The target was a bacterial acetyltransferase (GNAT) family protein, with the sequence: MEYIIKKHDNKFFIEDEVNNLIAEITFYFSDDKTIVIDHTYVSENLKGKGVATMLLDKTVEYARNKNYKIVPLCSFAVKKLNESDKYKDVLK

The starting nanobody, numbered sequentially along its chain, was: DVQLVESGGGLVNPGGSLRLSCAASGRTVSEYVMGWFRQAPGKEREFVVAIDPKDIEYDAVSLEGRFTISRDNAKNTVYLQINSLRPEDTAVYYCASGENAEILALLDENEWDYWGQGTLVTVSS

Co-folded model of the target and the binder:
């Protein structure tokens, strides 16, 4: 099945075919140019399939397009944003 | 009469970026589902991104977050931002307008009411 990432307000999320939430990443603004990634969720059935990384990469691309910087707060975002240099341009 | 006119296509190097525009008339872009599809040579037209009147954005996961829709209501125009371009992104890109943002409807080209003529994006190999 093709998955669709939805963005609304301050979150990126994925729903299954019957509109159940199966993954999300959320953030809030700490100032007008900085977002804080504070929550990640992936349903147990989707763990290990790279879904959280897909949501993170979409959030990073959103920040790049808006010239925002990212502060990771949740454990997944902290780990992923710091494990390679490819996110260095958006890390605060 | 509803018209959708795409522009901004062209030849681009791998790794580059491109912004496509879709100027609409006959529909207000903030009141309808607006989206982008693409068709690579020899393939069926496939969904890329959409935005609905509630400002919910929809993005095909298979495209790895490299495609972003936006709109400018004052110009009645939607945009497709394409980043980190790859040769497999070579396609004709179509703007579309519809009324149904359910996921299965977004993915089905037959559920969209109006289509532009398309603009060709070629990514050199």
């Amino acid at each position: 099945m093709e998955y669709i990432i939805k963005k609304h307000d301050n979150k990126f999320f994925i729903e299954d075919e019957v509109n159940n939430l199966i993954a999300e990443i959320t953030f809030y603004f700490s100032d007008d140019k900085t977002i804080v990634i504070d929550h990640t969720y992936v349903s147990e059935n989707l763990k290990g399939k790279g879904v959280a990384t897909m949501l993170l990469d979409k959030t990073v691309e959103y920040a790049r397009n808006k010239n925002y910087k990212i502060v990771p707060l949740c454990s997944f975002a902290v780990k992923k944003l710091n494990e390679s240099d490819k996110y260095k341009d958006v890390l605060k | 009469d509803v018209q959708l006119v795409e522009s901004g296509g062209g030849l681009v190097n791998p790794g580059g970026s491109l912004r496509l525009s879709c100027a609409a008339s006959g529909r207000t872009v903030s009141e309808y589902v607006m989206g982008w599809f693409r068709q690579a040579p020899g393939k069926e037209r496939e969904f890329v991104v959409a935005i609905d009147p509630k400002d919910i954005e929809y993005d095909a996961v298979s495209l790895e977050g490299r495609f972003t829709i936006s709109r400018d209501n004052a110009k009645n125009t939607v945009y497709l931002q394409i980043n980190s371009l790859r040769p497999e992104d070579t396609a004709v890109y179509y703007c579309a307008s519809g009324e149904n943002a359910e996921i299965l409807a977004l993915l089905d080209e037959n559920e969209w009411d109006y289509w532009g003529q398309g603009t060709l994006v070629t990514v050199s190999s």

However plausible, all structures and binding effects described here were computed, not measured.

Round 1 made the binder changes I56V and E57T in CDR2 and L104Y in CDR3. Ile56 had packed on target His8, Glu57 on target Lys7, and Leu104 had lacked a steady contact. The variant was expected to enhance affinity and became the parent sequence. Val56 still met His8, Thr57 kept only a backbone hydrogen bond to Lys7, and Tyr104 found no stable partner, so the contacts did not explain the gain.

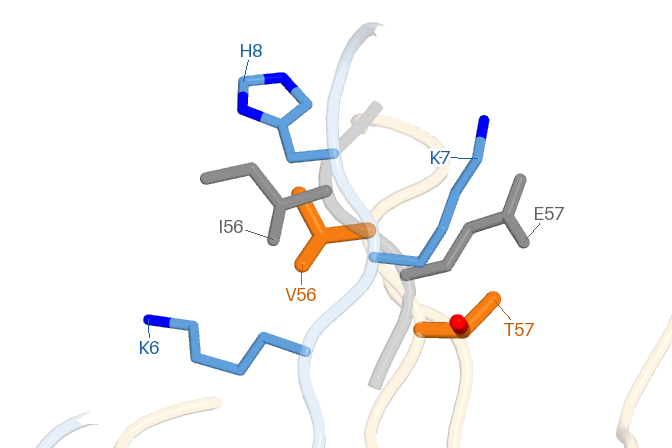
E57T and I56V near target Lys6, Lys7 and His8, with old side chains gray, new ones orange and target residues blue. In every panel, a dashed line is a polar contact in that particular model; the text goes by what most predictions agree on, which may be fewer bonds.

Round 2 combined Y58H, D59N and I103L. Tyr58 had rested on target Ile4 and Lys6, and Ile103 on Ile4, while Asp59 had paired with the backbone of target Ile5 and formed a salt bridge with target Lys58. A much weaker binder was expected. No reliable complex emerged, leaving the cause uncertain.

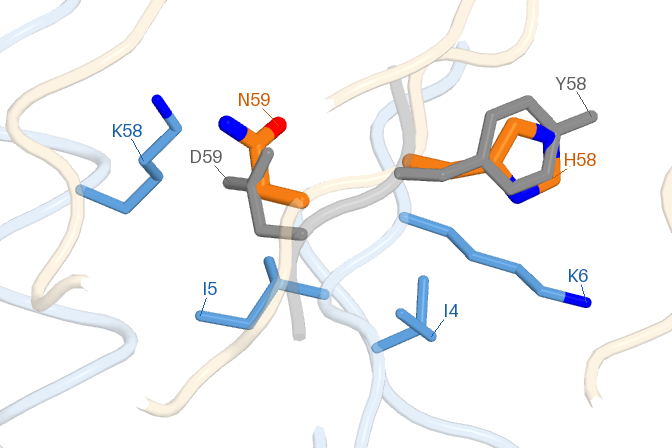
D59N and Y58H with target Ile4, Ile5, Lys6 and Lys58.

Round 3 altered the same three residues through Y58V, D59Q and I103W, and added D55Q where Asp55 had grazed target Lys7. These changes were expected to reduce affinity greatly. The binder could not be placed with confidence, perhaps because its cover over target Ile4 had been reshaped from two sides.

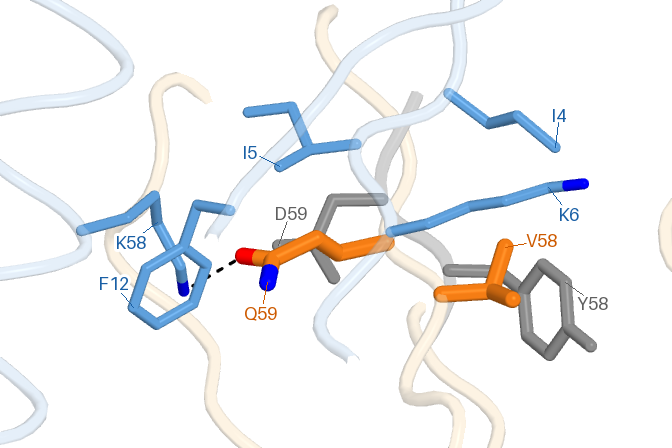
D59Q and Y58V with target Ile4, Ile5, Lys6, Phe12 and Lys58.

In round 4, K54S, T57Q and I103P replaced residues that had, respectively, brushed target His8, bonded to the Lys7 backbone and packed on Ile4. The result was expected to be a far weaker binder. The CDR2 contacts persisted, but Pro103 scarcely reached Ile4, which binder Leu107 now touched. Proline may have distorted CDR3.

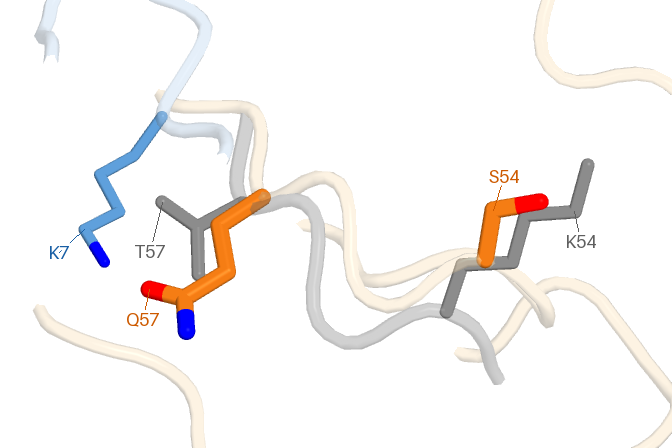
T57Q and K54S beside target Lys7.

Round 5 introduced T57E, D59T, E99R and I103V. Thr57 had bonded to the backbone of target Lys7, Asp59 had engaged Ile5 and Lys58, Ile103 had touched Ile4, and Glu99 had lacked a partner. A stronger binder was expected, and all four changes entered the parent sequence. Glu57 packed on Lys7 again, Thr59 traded the salt bridge for a hydrogen bond and packing with Lys58, Val103 stayed on Ile4, and Arg99 made no steady contact. Framework Thr68 and Asn83 gained hydrogen bonds to target Asn65, while Ser62 lost one to target Glu2. No single change could be credited.

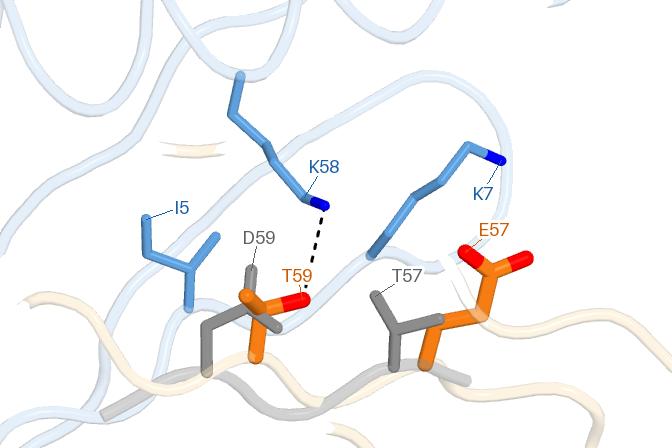
D59T and T57E with target Ile5, Lys7 and Lys58.

Round 6 tested E57G alone, removing the side chain that had lain against target Lys7. This was expected to reduce affinity sharply. The backbone bond survived, and binder Val61 and Ser62 gained bonds to target Glu2, but the packing disappeared. Glycine's flexibility probably also made it costlier to hold CDR2 against the target strand.

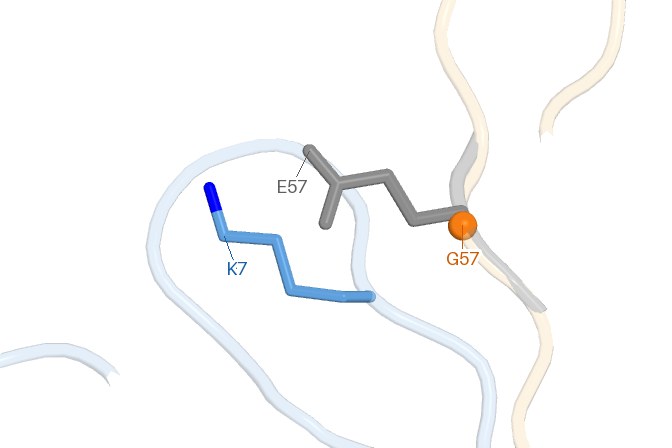
E57G beside target Lys7.

Round 7 brought D55L, V56I, Y58W and T59K to the CDR2 stretch that had contacted target Ile4 through His8, as well as Lys58. The variant was expected to be a much weaker binder, and its position was unresolved. Tryptophan may have crowded the strand, or binder Lys59 may have repelled target Lys58.

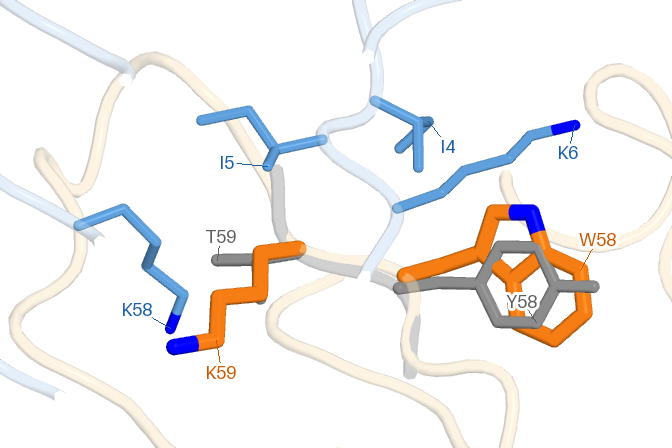
T59K and Y58W, overlaid on the parent's pose, with target Ile4, Ile5, Lys6 and Lys58.

Round 8 comprised Y58E, T59D, R99H and L107R. Tyr58 had covered target Ile4 and Lys6, Thr59 had met Ile5 and Lys58, Leu107 had packed on Glu2 and Ile4, and Arg99 had had no partner. Affinity was expected to fall steeply. No dependable structure resulted, though two new charges beside the nonpolar Ile4 were a plausible liability.

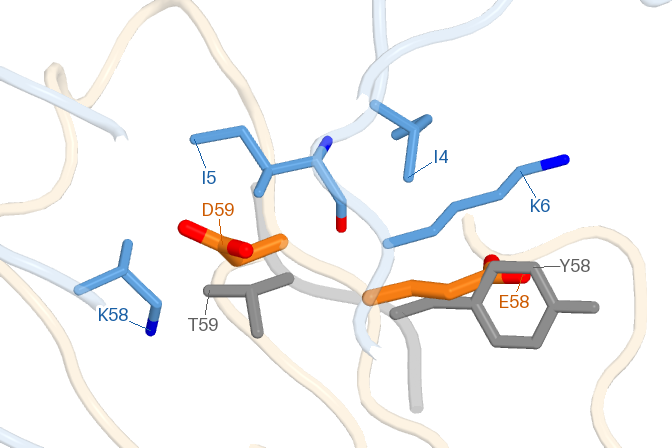
T59D and Y58E with target Ile4, Ile5, Lys6 and Lys58.

Round 9 restored three starting residues with V56I, T59D and V103I, at sites touching target His8, Ile5 and Lys58, and Ile4, and added A101S at a site without steady contact. A weaker binder was expected. Ile56 additionally reached target Lys6 and Asp59 regained its salt bridge, so the contacts gave no clear reason for the loss.

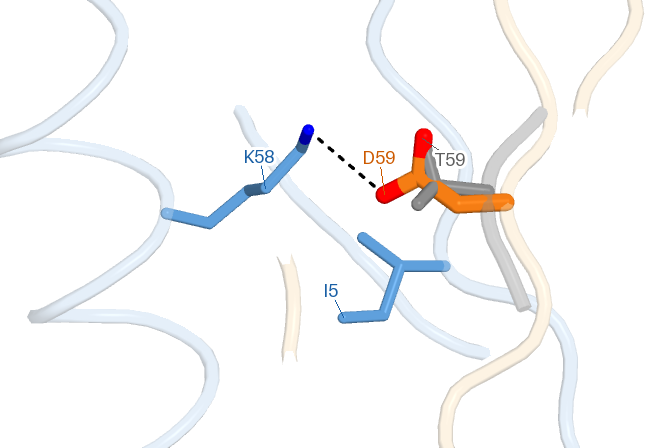
T59D with target Ile5 and Lys58.

Round 10 repeated V56I, T59D and V103I, this time with R99E at another site lacking a target partner. The set was expected to reduce affinity greatly. The new contacts matched those of round 9, suggesting that position 99 or 101 acted indirectly, perhaps through loop shape or overall charge.

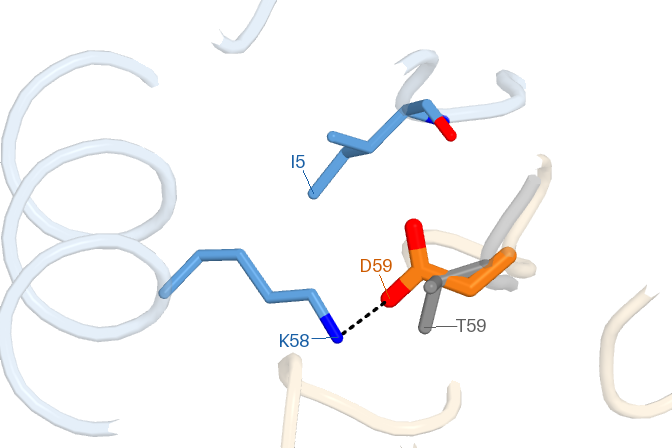
T59D beside target Ile5 and Lys58.

Round 11 made only T59F, where threonine had bonded to the target Ile5 backbone and to Lys58. Affinity was expected to stay about the same, and the parent sequence was retained. Phe59 kept the backbone bond and packed on target Ile5, Phe12 and Lys58, possibly offsetting the lost hydrogen bond to Lys58.

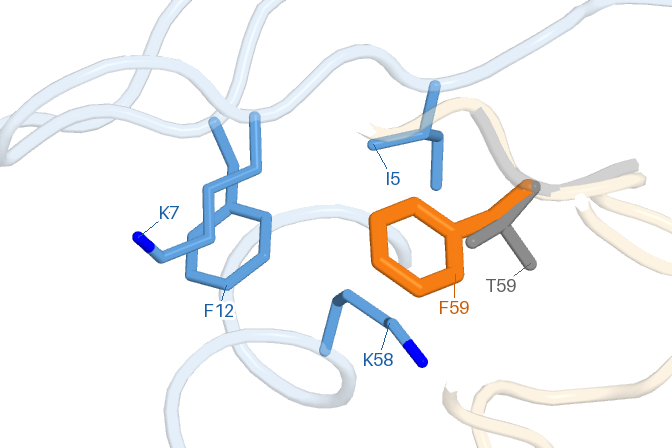
T59F among target Ile5, Lys7, Phe12 and Lys58.

Round 12 made the single change V103T, at a residue that had packed on target Ile4. It was expected to enhance affinity and joined the parent sequence. Threonine, shaped much like valine, kept that packing and added a hydrogen bond to target Lys6, the likely source of the gain. Binder Val56 also reached Lys6, and the backbones of Val61 and Ser62 bonded to target Glu2.

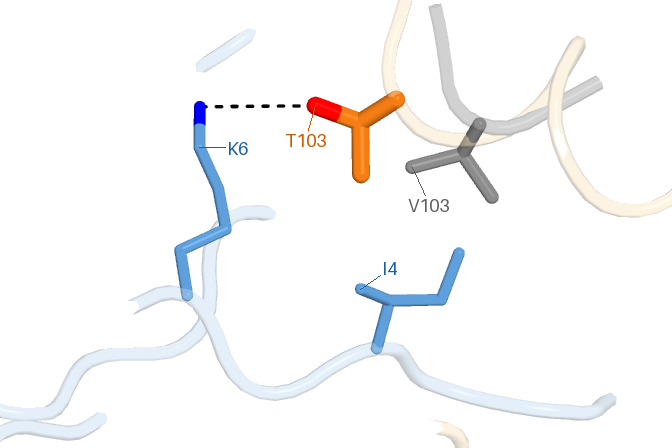
V103T with target Ile4 and Lys6.

Round 13 combined T59D, Y104L and D108N. Thr59 had met target Ile5 and Lys58, and Asp108 had lacked a partner. Tyr104 by now packed on target Met1, Tyr3, Ile4, Asp16 and Glu17 and hydrogen-bonded to the Glu15 backbone. The variant was expected to be a far weaker binder. Leu104 held none of these contacts, a loss that the renewed salt bridge of Asp59 apparently could not repay.

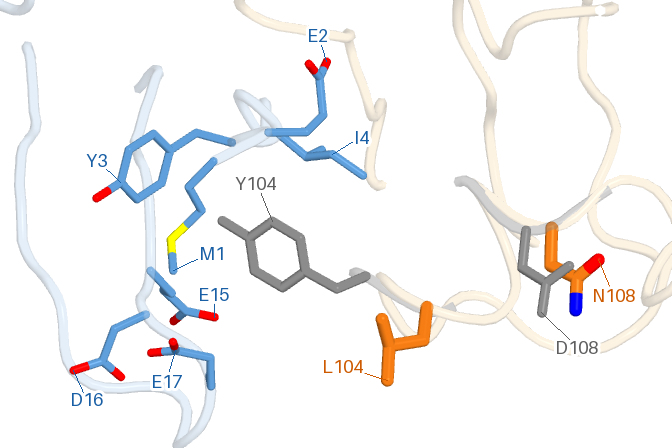
Y104L and D108N near target Met1 to Ile4 and Glu15 to Glu17.

In round 14, V56L, Y58F, T59Q and T103D replaced residues that had together engaged target Ile4, Ile5, Lys6, His8 and Lys58. A large reduction in affinity was expected. Phe58 and Gln59 preserved their contacts, Leu56 exchanged Lys6 for target Phe13, and Asp103 formed a salt bridge with Lys6. However, binder Tyr104 lost Met1 and Tyr3, and Thr68 lost Asn65, suggesting a poorer overall fit.

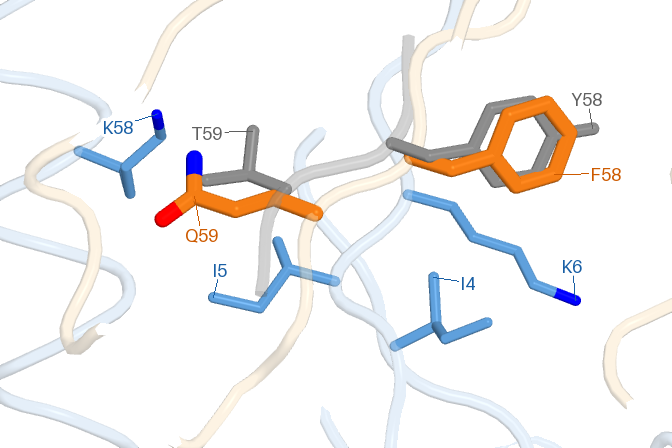
T59Q and Y58F with target Ile4, Ile5, Lys6 and Lys58.

Round 15 applied Y58F, T59A, T103Y and Y104Q. Tyr58 and Thr103 had shared target Ile4 and Lys6, Thr59 had met Ile5 and Lys58, and Tyr104 had covered the patch around Met1. These changes were expected to reduce affinity. Ala59 no longer reached Lys58, and Gln104 had no stable contact. Tyr103 gave up Lys6 but packed on target Glu2, Ile4 and Glu17 and bonded to the Glu2 backbone, perhaps partly replacing the missing ring.

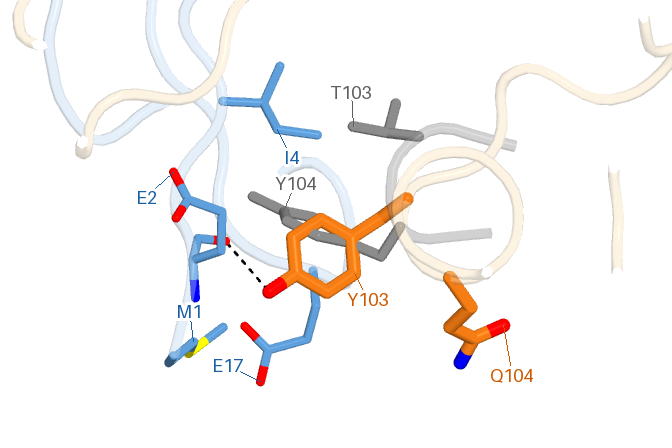
Y104Q and T103Y near target Met1, Glu2, Ile4 and Glu17, with the old binder overlaid on the new pose.

Round 16 isolated Y104L, removing the ring that had spanned the target's N-terminus and Glu15 to Glu17. A weaker binder was expected. Leu104 again found no steady partner, presumably lacking tyrosine's reach and hydroxyl group. The larger loss in round 13 implied a further cost from T59D, D108N or both.

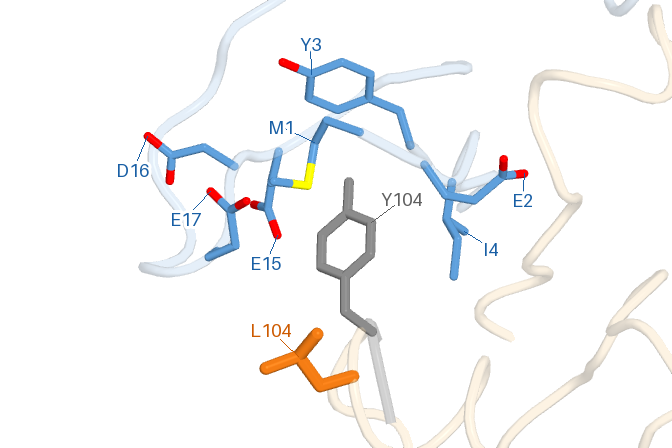
Y104L near target Met1 to Ile4 and Glu15 to Glu17.

Round 17 shortened the residue lying against target Lys7 with E57D. This was expected to reduce affinity. Asp57 retained the charge and backbone bond but lost the packing, so length appeared to matter. Thr57 had also lacked this packing in round 1, where the accompanying changes may have masked the cost.

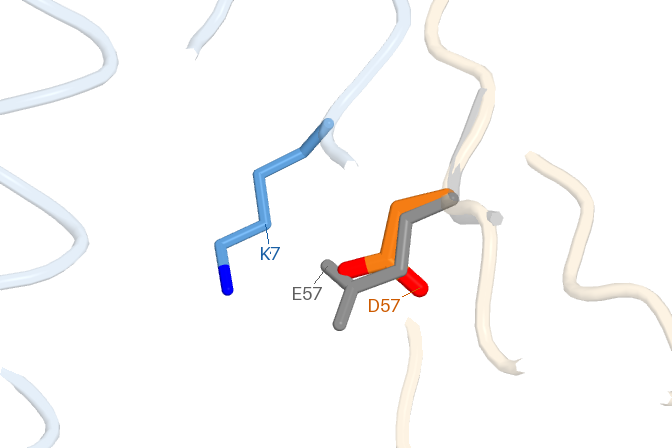
E57D beside target Lys7.

Round 18 introduced V56L, Y58A, T59V and T103R, at sites that had contacted target Ile4, Ile5, Lys6, His8 and Lys58. The product was expected to be a much weaker binder. Ala58 only skimmed the strand, Val59 lost Lys58, and Arg103 left Lys6 for target Met1 and the Glu2 backbone. Binder Glu57, Phe67 and Thr68 also lost contacts, consistent with a broadly loosened interface.

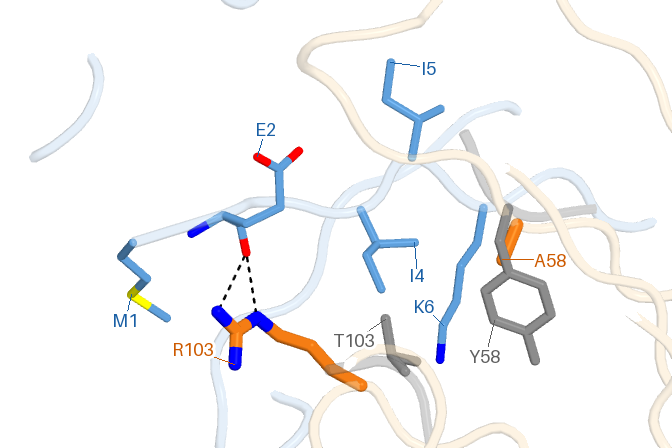
T103R and Y58A with target Met1, Glu2, Ile4, Ile5 and Lys6.

Round 19 combined Y58F, Y104V and L107N. All three original residues had packed on target Ile4, with Tyr58 also on Lys6, Tyr104 across its wider patch and Leu107 on Glu2. Affinity was expected to drop greatly. Phe58 kept its contacts, but neither Val104 nor Asn107 held any, which probably removed much of the support from CDR3.

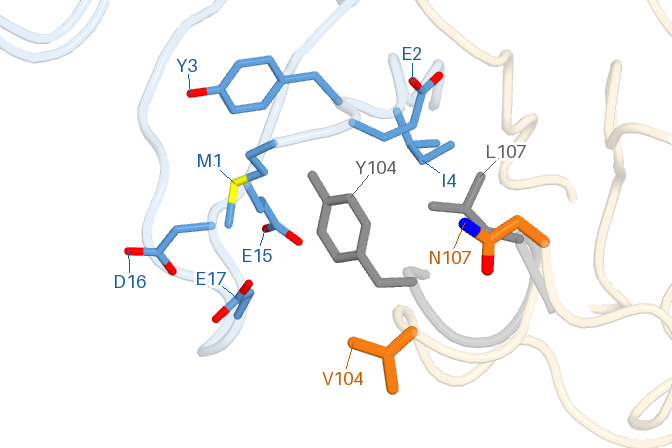
Y104V and L107N near target Met1 to Ile4 and Glu15 to Glu17.

The best design came from round 12 and carried I56V, D59T, E99R, I103T and L104Y. It had a confidently modelled interface and was expected to be a far stronger binder than the start. Its sequence was: DVQLVESGGGLVNPGGSLRLSCAASGRTVSEYVMGWFRQAPGKEREFVVAIDPKDVEYTAVSLEGRFTISRDNAKNTVYLQINSLRPEDTAVYYCASGRNAETYALLDENEWDYWGQGTLVTVSS

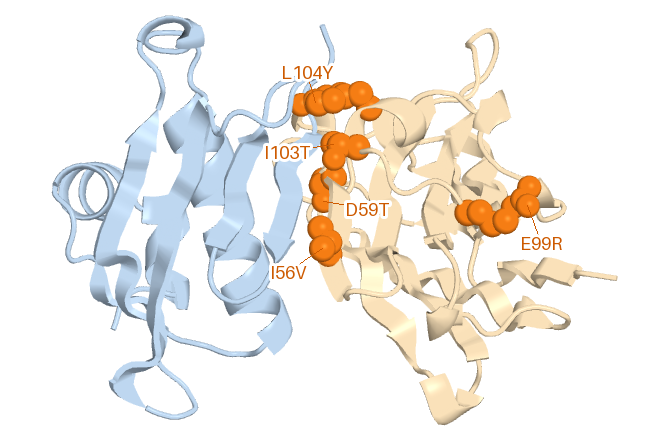
The final complex, with the target pale blue, the binder pale orange and side chains differing from the start as orange spheres.

Overall, the predictions favored a binder that paired its backbone with the target's first strand, through positions 57, 59 and 61, and surrounded target Ile4 with Phe47, Tyr58, Thr103, Tyr104 and Leu107. Framework Phe67, Thr68 and Asn83 added hydrogen bonds to the target helix bearing Lys58, Glu61 and Asn65. Single changes supported a long glutamate at 57 against target Lys7, a small hydroxyl-bearing side chain at 103 for Lys6, and tyrosine at 104 to span the N-terminus and Glu15 to Glu17. Position 59 accepted threonine or phenylalanine. Tyr58 and Leu107 seemed worth keeping, although neither was changed alone. The predictions disfavored shortening residue 57, removing the ring at 104 and, less certainly, placing charges around Ile4, even when a salt bridge resulted.